Antibody variants against a nucleoside triphosphate pyrophosphatase

The target is a nucleoside triphosphate pyrophosphatase from Candidatus Pelagibacteraceae, or possibly one domain of it. The site is a helix and nearby loops, where charged side chains surround a small hydrophobic patch.

Target: MIKNIILASKSEIRKKILEKEGFDVRVEVSCVDEDIIKDSMKAEGATSISIAKSLAEHKANRISSRFSNLFVLGADQVLDFNNDQINKPNNLEEARFIMTKLQGQTHLLHSAVCVSKNGSMIWNYHETSTLKMKTISPKDLELYLEDVGIELMQKYGVYQIEGKGKKLFEKIDGDMNAIMGMPIVAVTNYFNQQA

Starting antibody Fv: VH: QVQLVQSGAEVKKPGASVKVSCKASGYTFTNHDIHWVRQAPGQGLEWVGWIFPYNGLTFYAQKFRGRVTMTRDTSISTAYMELSRLRSDDTAVYYCARNSTGNFPFGIGYWGRGTLVTVSS VL: QAVLTQPPSVSGAPGQRVTISCTGSSSNIGAGQDVHWYQQLPGTAPKLLIYGDDDRPSGVPDRFSGSKSGTSASLAITGLQAEDEADYYCQSYDVSLDDDVFGGGTQLTVL

Co-folded model of the target and the binder:
Amino acid sequence: MIKNIILASKSEIRKKILEKEGFDVRVEVSCVDEDIIKDSMKAEGATSISIAKSLAEHKANRISSRFSNLFVLGADQVLDFNNDQINKPNNLEEARFIMTKLQGQTHLLHSAVCVSKNGSMIWNYHETSTLKMKTISPKDLELYLEDVGIELMQKYGVYQIEGKGKKLFEKIDGDMNAIMGMPIVAVTNYFNQQA
Amino acid sequence: QVQLVQSGAEVKKPGASVKVSCKASGYTFTNHDIHWVRQAPGQGLEWVGWIFPYNGLTFYAQKFRGRVTMTRDTSISTAYMELSRLRSDDTAVYYCARNSTGNFPFGIGYWGRGTLVTVSS
Amino acid sequence: QAVLTQPPSVSGAPGQRVTISCTGSSSNIGAGQDVHWYQQLPGTAPKLLIYGDDDRPSGVPDRFSGSKSGTSASLAITGLQAEDEADYYCQSYDVSLDDDVFGGGTQLTVL
Repeated sequence: MIKNIILASKSEIRKKILEKEGFDVRVEVSCVDEDIIKDSMKAEGATSISIAKSLAEHKANRISSRFSNLFVLGADQVLDFNNDQINKPNNLEEARFIMTKLQGQTHLLHSAVCVSKNGSMIWNYHETSTLKMKTISPKDLELYLEDVGIELMQKYGVYQIEGKGKKLFEKIDGDMNAIMGMPIVAVTNYFNQQA
Repeated sequence: QVQLVQSGAEVKKPGASVKVSCKASGYTFTNHDIHWVRQAPGQGLEWVGWIFPYNGLTFYAQKFRGRVTMTRDTSISTAYMELSRLRSDDTAVYYCARNSTGNFPFGIGYWGRGTLVTVSS
Repeated sequence: QAVLTQPPSVSGAPGQRVTISCTGSSSNIGAGQDVHWYQQLPGTAPKLLIYGDDDRPSGVPDRFSGSKSGTSASLAITGLQAEDEADYYCQSYDVSLDDDVFGGGTQLTVL
């Protein structure tokens, strides 16, 4: 099984999930303006799945062109609410708005990965998780926002399923590692087949 | 240790107002809510309202809207509840209380000892 | 009349299991709102016993448990002890009233 990979992501959670499965992970990142890519694709009518897959590919290919014959894993996750991609908030007012939309409702997480070698994608995969958020009282929402804090939400979005967002959900249908940003079963299966 | 120290018992006549204080210690006052809950003698718990000390946001139970005002003074970590146009059926122990933990979902985890307000002529 | 309905009293012998019901409506428990439970010993302030339907604060024994289904919630106490004799209140949020609401309370007697 291939165990040595480059992860083209800053995400500590993605790194930890990979390491727990026995991968030796080297992190390499470059500047990819995700908002420009997302906005351009949304303007052309791209689905949330296509956006997640494209971002994962861009990240992997950018790094893969710098490292000959090494496997590079890119990843991206988009939150889809009623066919609209929900971005990470820039401030508490945006976070409140997003949470107000999601509370009591169902949303999708599209988790996409791309494996690239020598500047080109050689494999990709995505999976979709379905999450129903509890109805949240206005008072609980204010305390939640203060408890989490805008710095974490700018980095991870309005919730982290493994942390302070654990009890936000009435129903979760999907693999927890994929929800946290790494569809590890598919990734592990791919690399097992490459030996 | 989280502590909520309330002002002493009050005796009031109908039509008067009362202002109960709640001094917090052992935590960062602006990071947590304050509930006000009352209990008439021999009766159950009744939610009066809520204040978030960080920004002063309040929610009042419909039964008390128009008669209750909740405020705070962040410089002395103290919350206040003022109830006006008192009636005999406002006789109760008034509790201030704070959320249980900083983690969702929030229960009411830390309670003051209560302030007895007696309304009689 | 409390928005959340509880039986006025329940009783049990030491070592038995008792349950206390909390019946709400589609505007509170049935809207997916969390249920919290409080124990009040005579002459004392309430104490948080269960929060978020089924979680226990540190220091609450695991013989206390909560559950929620449909428009109702339940507090279960197993291995009943004399010190469990108290009043018990459920609490939730009502979206129609925009109020936190308590049940009317249940007096538990340990026989």

Antibody residues carry a VH or VL label and are numbered sequentially along each chain; unlabelled residues are the target's. The helix presents residues from P138 to D147, and the loops add K134 to S137, K164, K167 and L168. All structures and outcomes here come from computational prediction, not measurement. Each variant is built on and compared with the baseline, the best design up to that point.

1. The variant is VH D33N + VL A31V + VL G52L. In the starting design, VH D33 rests against L143, the VL A31 backbone hydrogen-bonds to T135, and VL G52 grazes K167. Predicted affinity is far lower, and the swaps are dropped. No reliable pose emerges, so crowding of the target loops by the larger VL side chains is only a possibility.

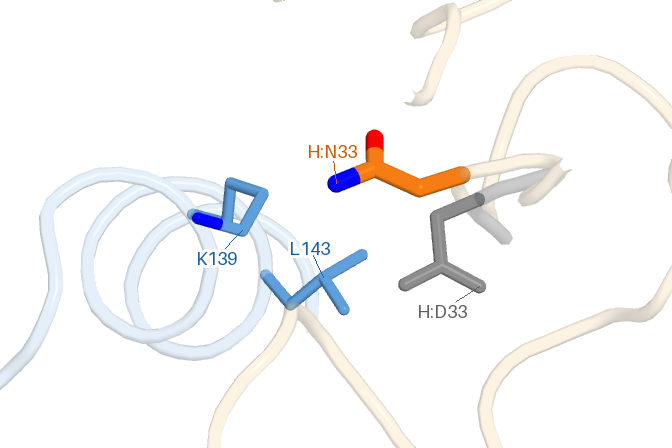
VH D33N beside K139 and L143, with the old side chain gray, the new one orange and target residues blue. Dashes in these pictures mark polar contacts in a single prediction; the text follows the consensus of the predictions, so the two can differ.

2. VH F52K + VH G102N + VH F104Y alters two rings and a glycine. VH F52 lies on L143 and E146, VH G102 brushes D147, and VH F104 sits among I136, D140, Y144, K167 and L168. The variant comes out far behind in the prediction, leaving the baseline unchanged. Its contacts are uncertain, but a charge or hydroxyl may be costly to bury against the hydrophobic patch.

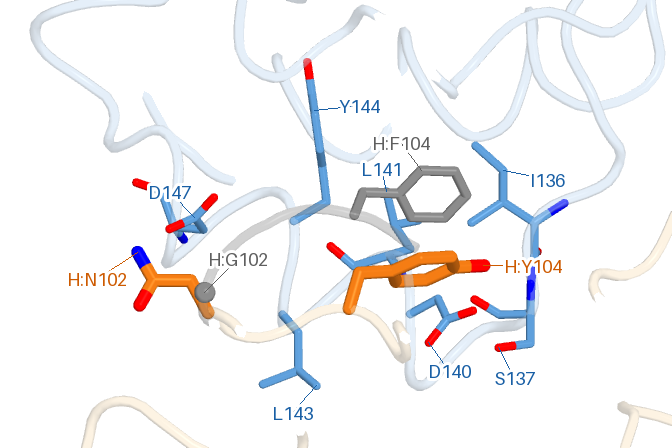
VH F104Y and VH G102N, with target residues including I136, D140, Y144 and D147.

3. VH N103S + VL V95N changes the rim, where VH N103 lightly touches D147 and K164 and VL V95 has no consistent partner. The pair is predicted to strengthen binding and joins the baseline. VH S103 just reaches D147, VL N95 grazes T135, and VL Q33 loses its hydrogen bond to the T135 backbone. These contacts do not explain the gain.

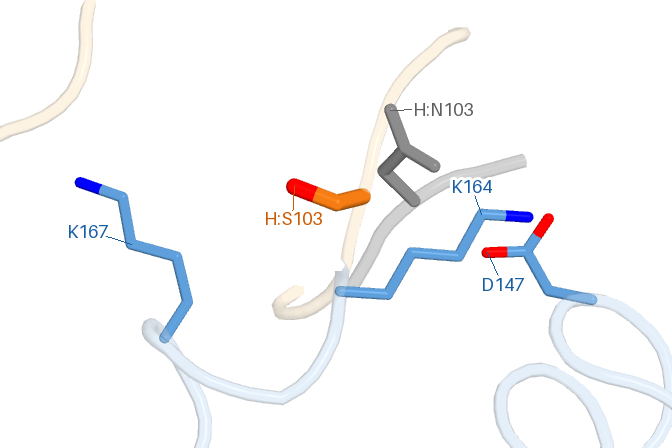
VH N103S with D147, K164 and K167.

4. VH D33W + VH F59W + VL D55W introduces three tryptophans. VH D33 contacts L143, VH F59 covers P138 and K139, and VL D55 forms a salt bridge with K167. Predicted affinity falls sharply, and the baseline stands. With no dependable pose, excess bulk and the missing salt bridge are both plausible causes.

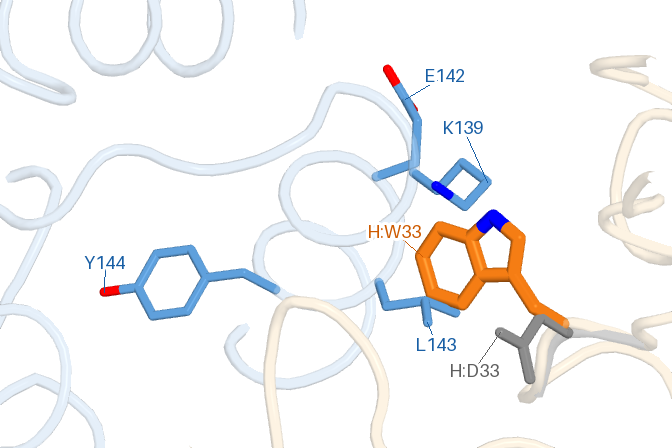
VH D33W with K139, E142, L143 and Y144.

5. VH N31D + VL G32D adds two acids. VH N31 skims E146, while VL G32 lies just within reach of K134 and T135. The swaps are predicted to weaken binding greatly and are set aside. The complex cannot be placed confidently; VH D31 may repel E146, or the VL loop may need the small, flexible glycine.

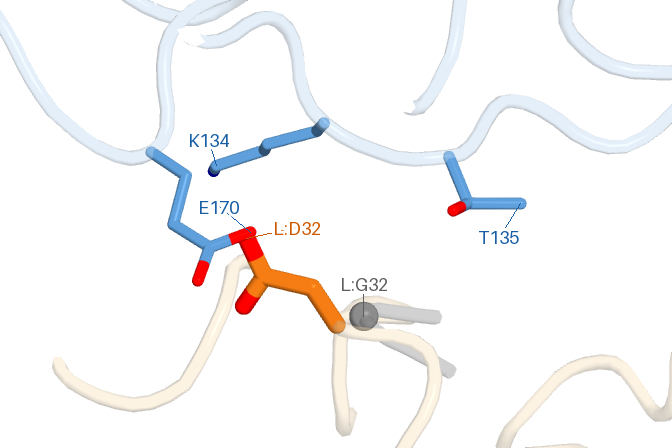
VL G32D with K134, T135 and E170.

6. VH L57N replaces a CDR-H2 leucine lying against E142. Predicted affinity is higher, and the swap is kept. The asparagine only brushes E142, which now meets VH W50. A polar amide probably suits the surroundings of this carboxylate better than a hydrocarbon does.

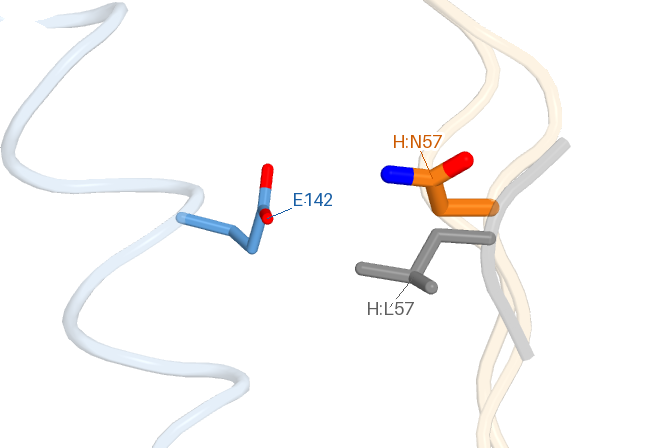
VH L57N beside E142.

7. In VH W50V + VH N99P + VH G102L, the outgoing tryptophan contacts K139 and E142, the asparagine meets L143, and the glycine grazes D147. The prediction puts this variant far behind the baseline, which is retained. No trustworthy pose separates the likely costs of losing a broad ring and constraining the CDR-H3 backbone.

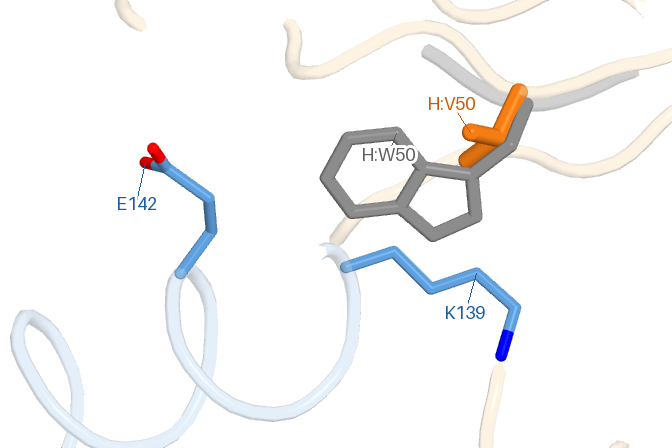
VH W50V with K139 and E142.

8. VH F104V shrinks the CDR-H3 residue that now nestles against I136, D140 and L168. This swap alone lowers predicted affinity greatly and is discarded. Its contacts are unresolved, but valine, though hydrophobic, is probably too short to span the helix and loops as the ring does.

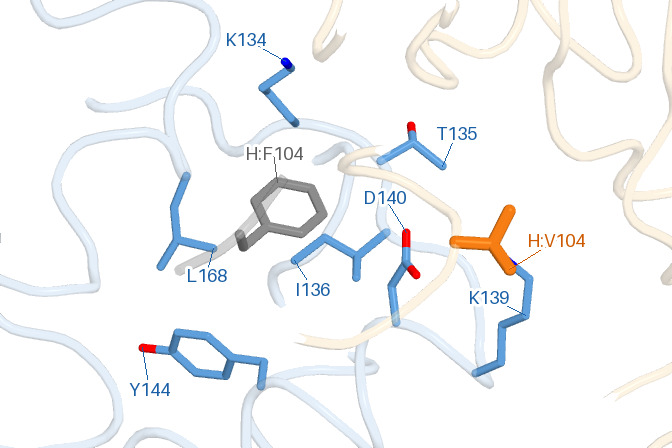
VH F104V with target residues including I136, D140, Y144 and L168.

9. VH W50Q puts an amide in place of the CDR-H2 indole that rests on K139 and E142. Binding is predicted to be much weaker, so tryptophan stays. No clear pose results. The likely loss is a broad, flat support for the carbon chain of K139, which the valine of variant 7 also lacks.

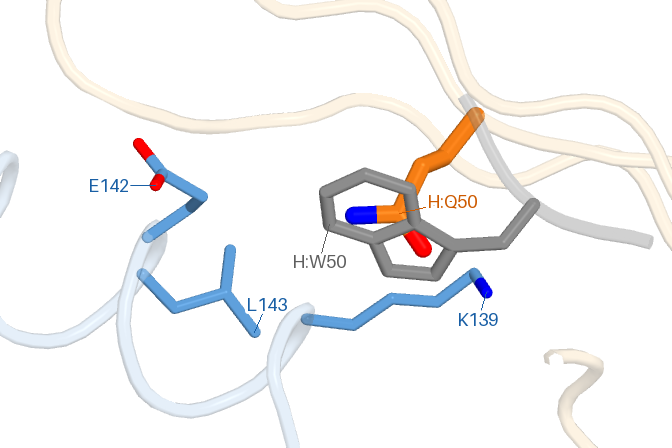
VH W50Q with K139, E142 and L143.

10. VL D100Q neutralizes and lengthens a CDR-L3 residue that touches K139 and forms a salt bridge with it. The variant comes out far behind in the prediction and is not kept. Although its geometry is uncertain, the result suggests that K139 needs a charged partner, a short one, or both.

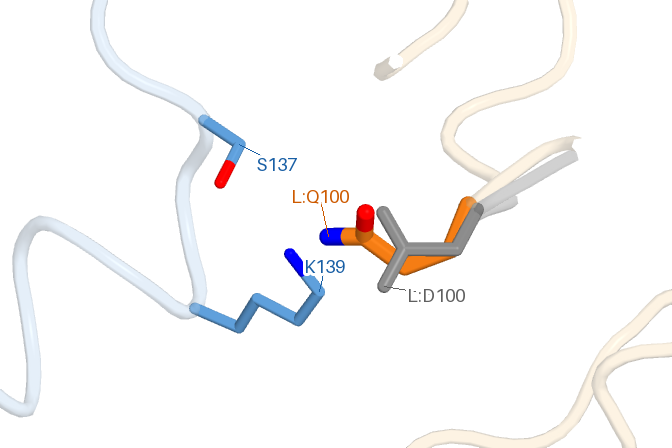
VL D100Q with S137 and K139.

11. VH F106L + VL D34L + VL Y93F spans both chains. VH F106 lies across D140, L143 and Y144, VL D34 pairs its charge with K134, and VL Y93 covers S137 and P138. Predicted affinity is much lower, and the baseline holds. Lost ring packing or the lost salt bridge could be responsible, but there is no reliable pose and no swap is tested alone.

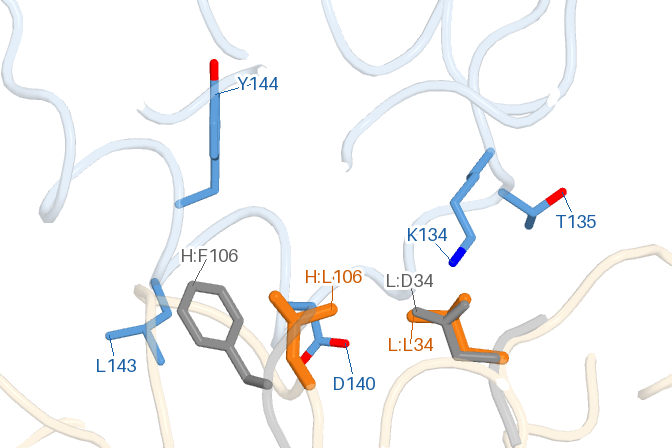
VH F106L and VL D34L with K134, T135, D140, L143 and Y144.

12. VH H32Y + VH F104M + VL D100N changes a histidine that skims L143, the ring against I136, D140 and L168, and the acid paired with K139. Together the swaps are predicted to weaken binding severely, and none is carried forward. The new contacts are unknown, though variants 8 and 10 point to the missing ring and charge as likely causes.

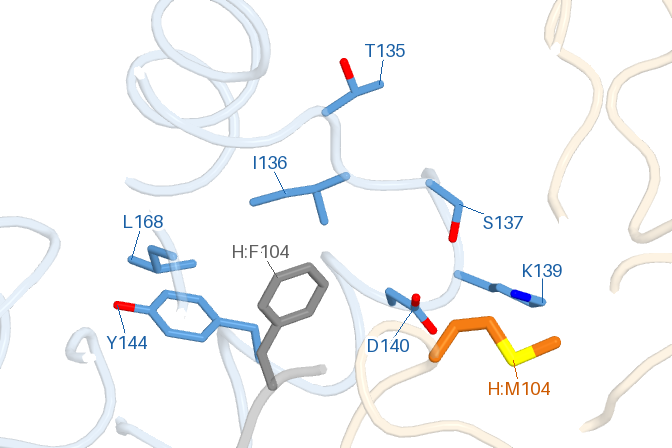
VH F104M with target residues including I136, D140, Y144 and L168.

13. In VH D33G + VH F52W + VL D53E, the outgoing VH D33 rests on L143, VH F52 spans E142, L143 and E146, and VL D53 grazes K134. The variant comes out ahead in the prediction and becomes the baseline. VH W52 keeps the old ring's partners, VH G33 scarcely reaches L143, and VL E53 makes no lasting contact. VH W50 shifts from E142 to L143, while VH N99 leaves L143 and VH F106 leaves Y144. New hydrogen bonds link VH S103 to D147 and the VL G32 backbone to that of T135. Removing an acid beside L143 may let the tryptophans settle around it, although no single swap can be credited.

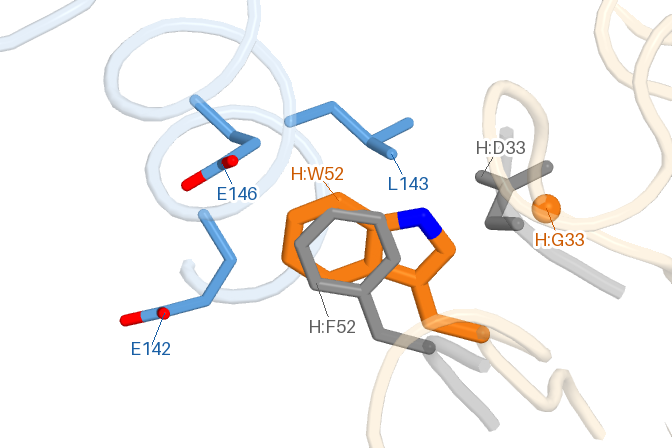
VH F52W and VH D33G with E142, L143 and E146.

14. VH F104L + VH P105L changes neighbours in CDR-H3. VH F104 now contacts K134, I136, D140, K167 and L168, and VH P105 leans on K167. Predicted affinity drops steeply, and both swaps are rejected. With no credible pose, one can only infer that leucine fills the ring's space poorly or that the proline holds the loop in shape.

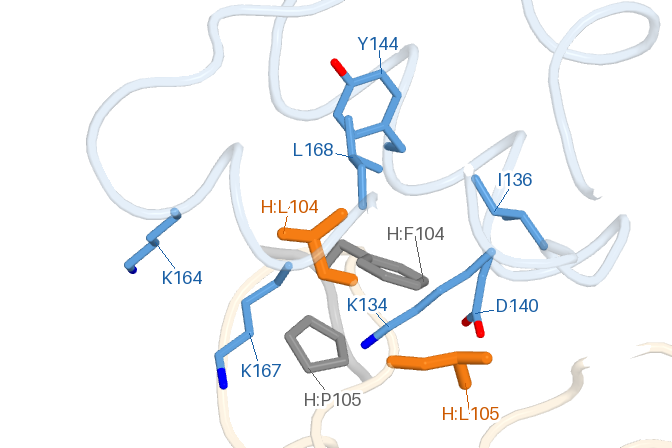
VH F104L and VH P105L with target residues including I136, D140, K167 and L168.

The best design overall is variant 13, which carries VH D33G + VH F52W + VH L57N + VH N103S + VL D53E + VL V95N. Its predicted affinity is far higher than that of the start, and its interface is modelled with moderate confidence.

Final design: VH: QVQLVQSGAEVKKPGASVKVSCKASGYTFTNHGIHWVRQAPGQGLEWVGWIWPYNGNTFYAQKFRGRVTMTRDTSISTAYMELSRLRSDDTAVYYCARNSTGSFPFGIGYWGRGTLVTVSS VL: QAVLTQPPSVSGAPGQRVTISCTGSSSNIGAGQDVHWYQQLPGTAPKLLIYGEDDRPSGVPDRFSGSKSGTSASLAITGLQAEDEADYYCQSYDNSLDDDVFGGGTQLTVL

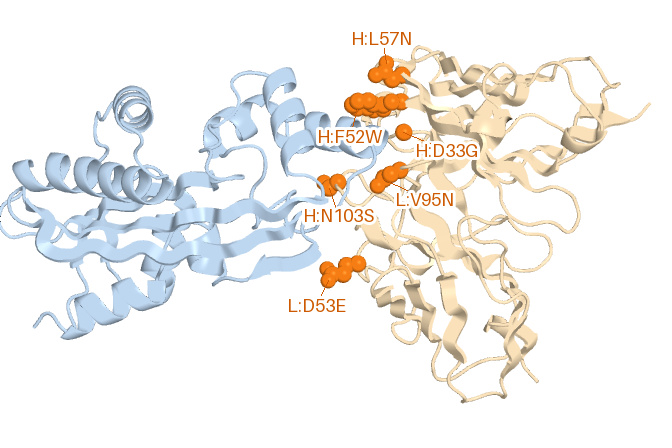
The final complex, with the target pale blue, the antibody pale orange and side chains that differ from the start as orange spheres.

Against this target, the predictions favor aromatic rings along the helix and acids facing the lysines. Single swaps give the firmest support to phenylalanine at VH 104, against I136, D140 and L168, and to tryptophan at VH 50 and aspartate at VL 100, both against K139. The rings of VH W52, VH F59, VH F106 and VL Y93 extend the modelled interface, and VL D34 and VL D55 pair with K134 and K167, but these positions are tested only in combination.

Around that core, the predictions favor asparagine over leucine at VH 57 and, less certainly, small residues at VH 33 and VH 103. They argue against trading the central rings for smaller or non-aromatic side chains and against neutralizing the partner of K139. The combined swaps also suggest avoiding bulk or charge in place of the glycines at VH 102, VL 32 and VL 52.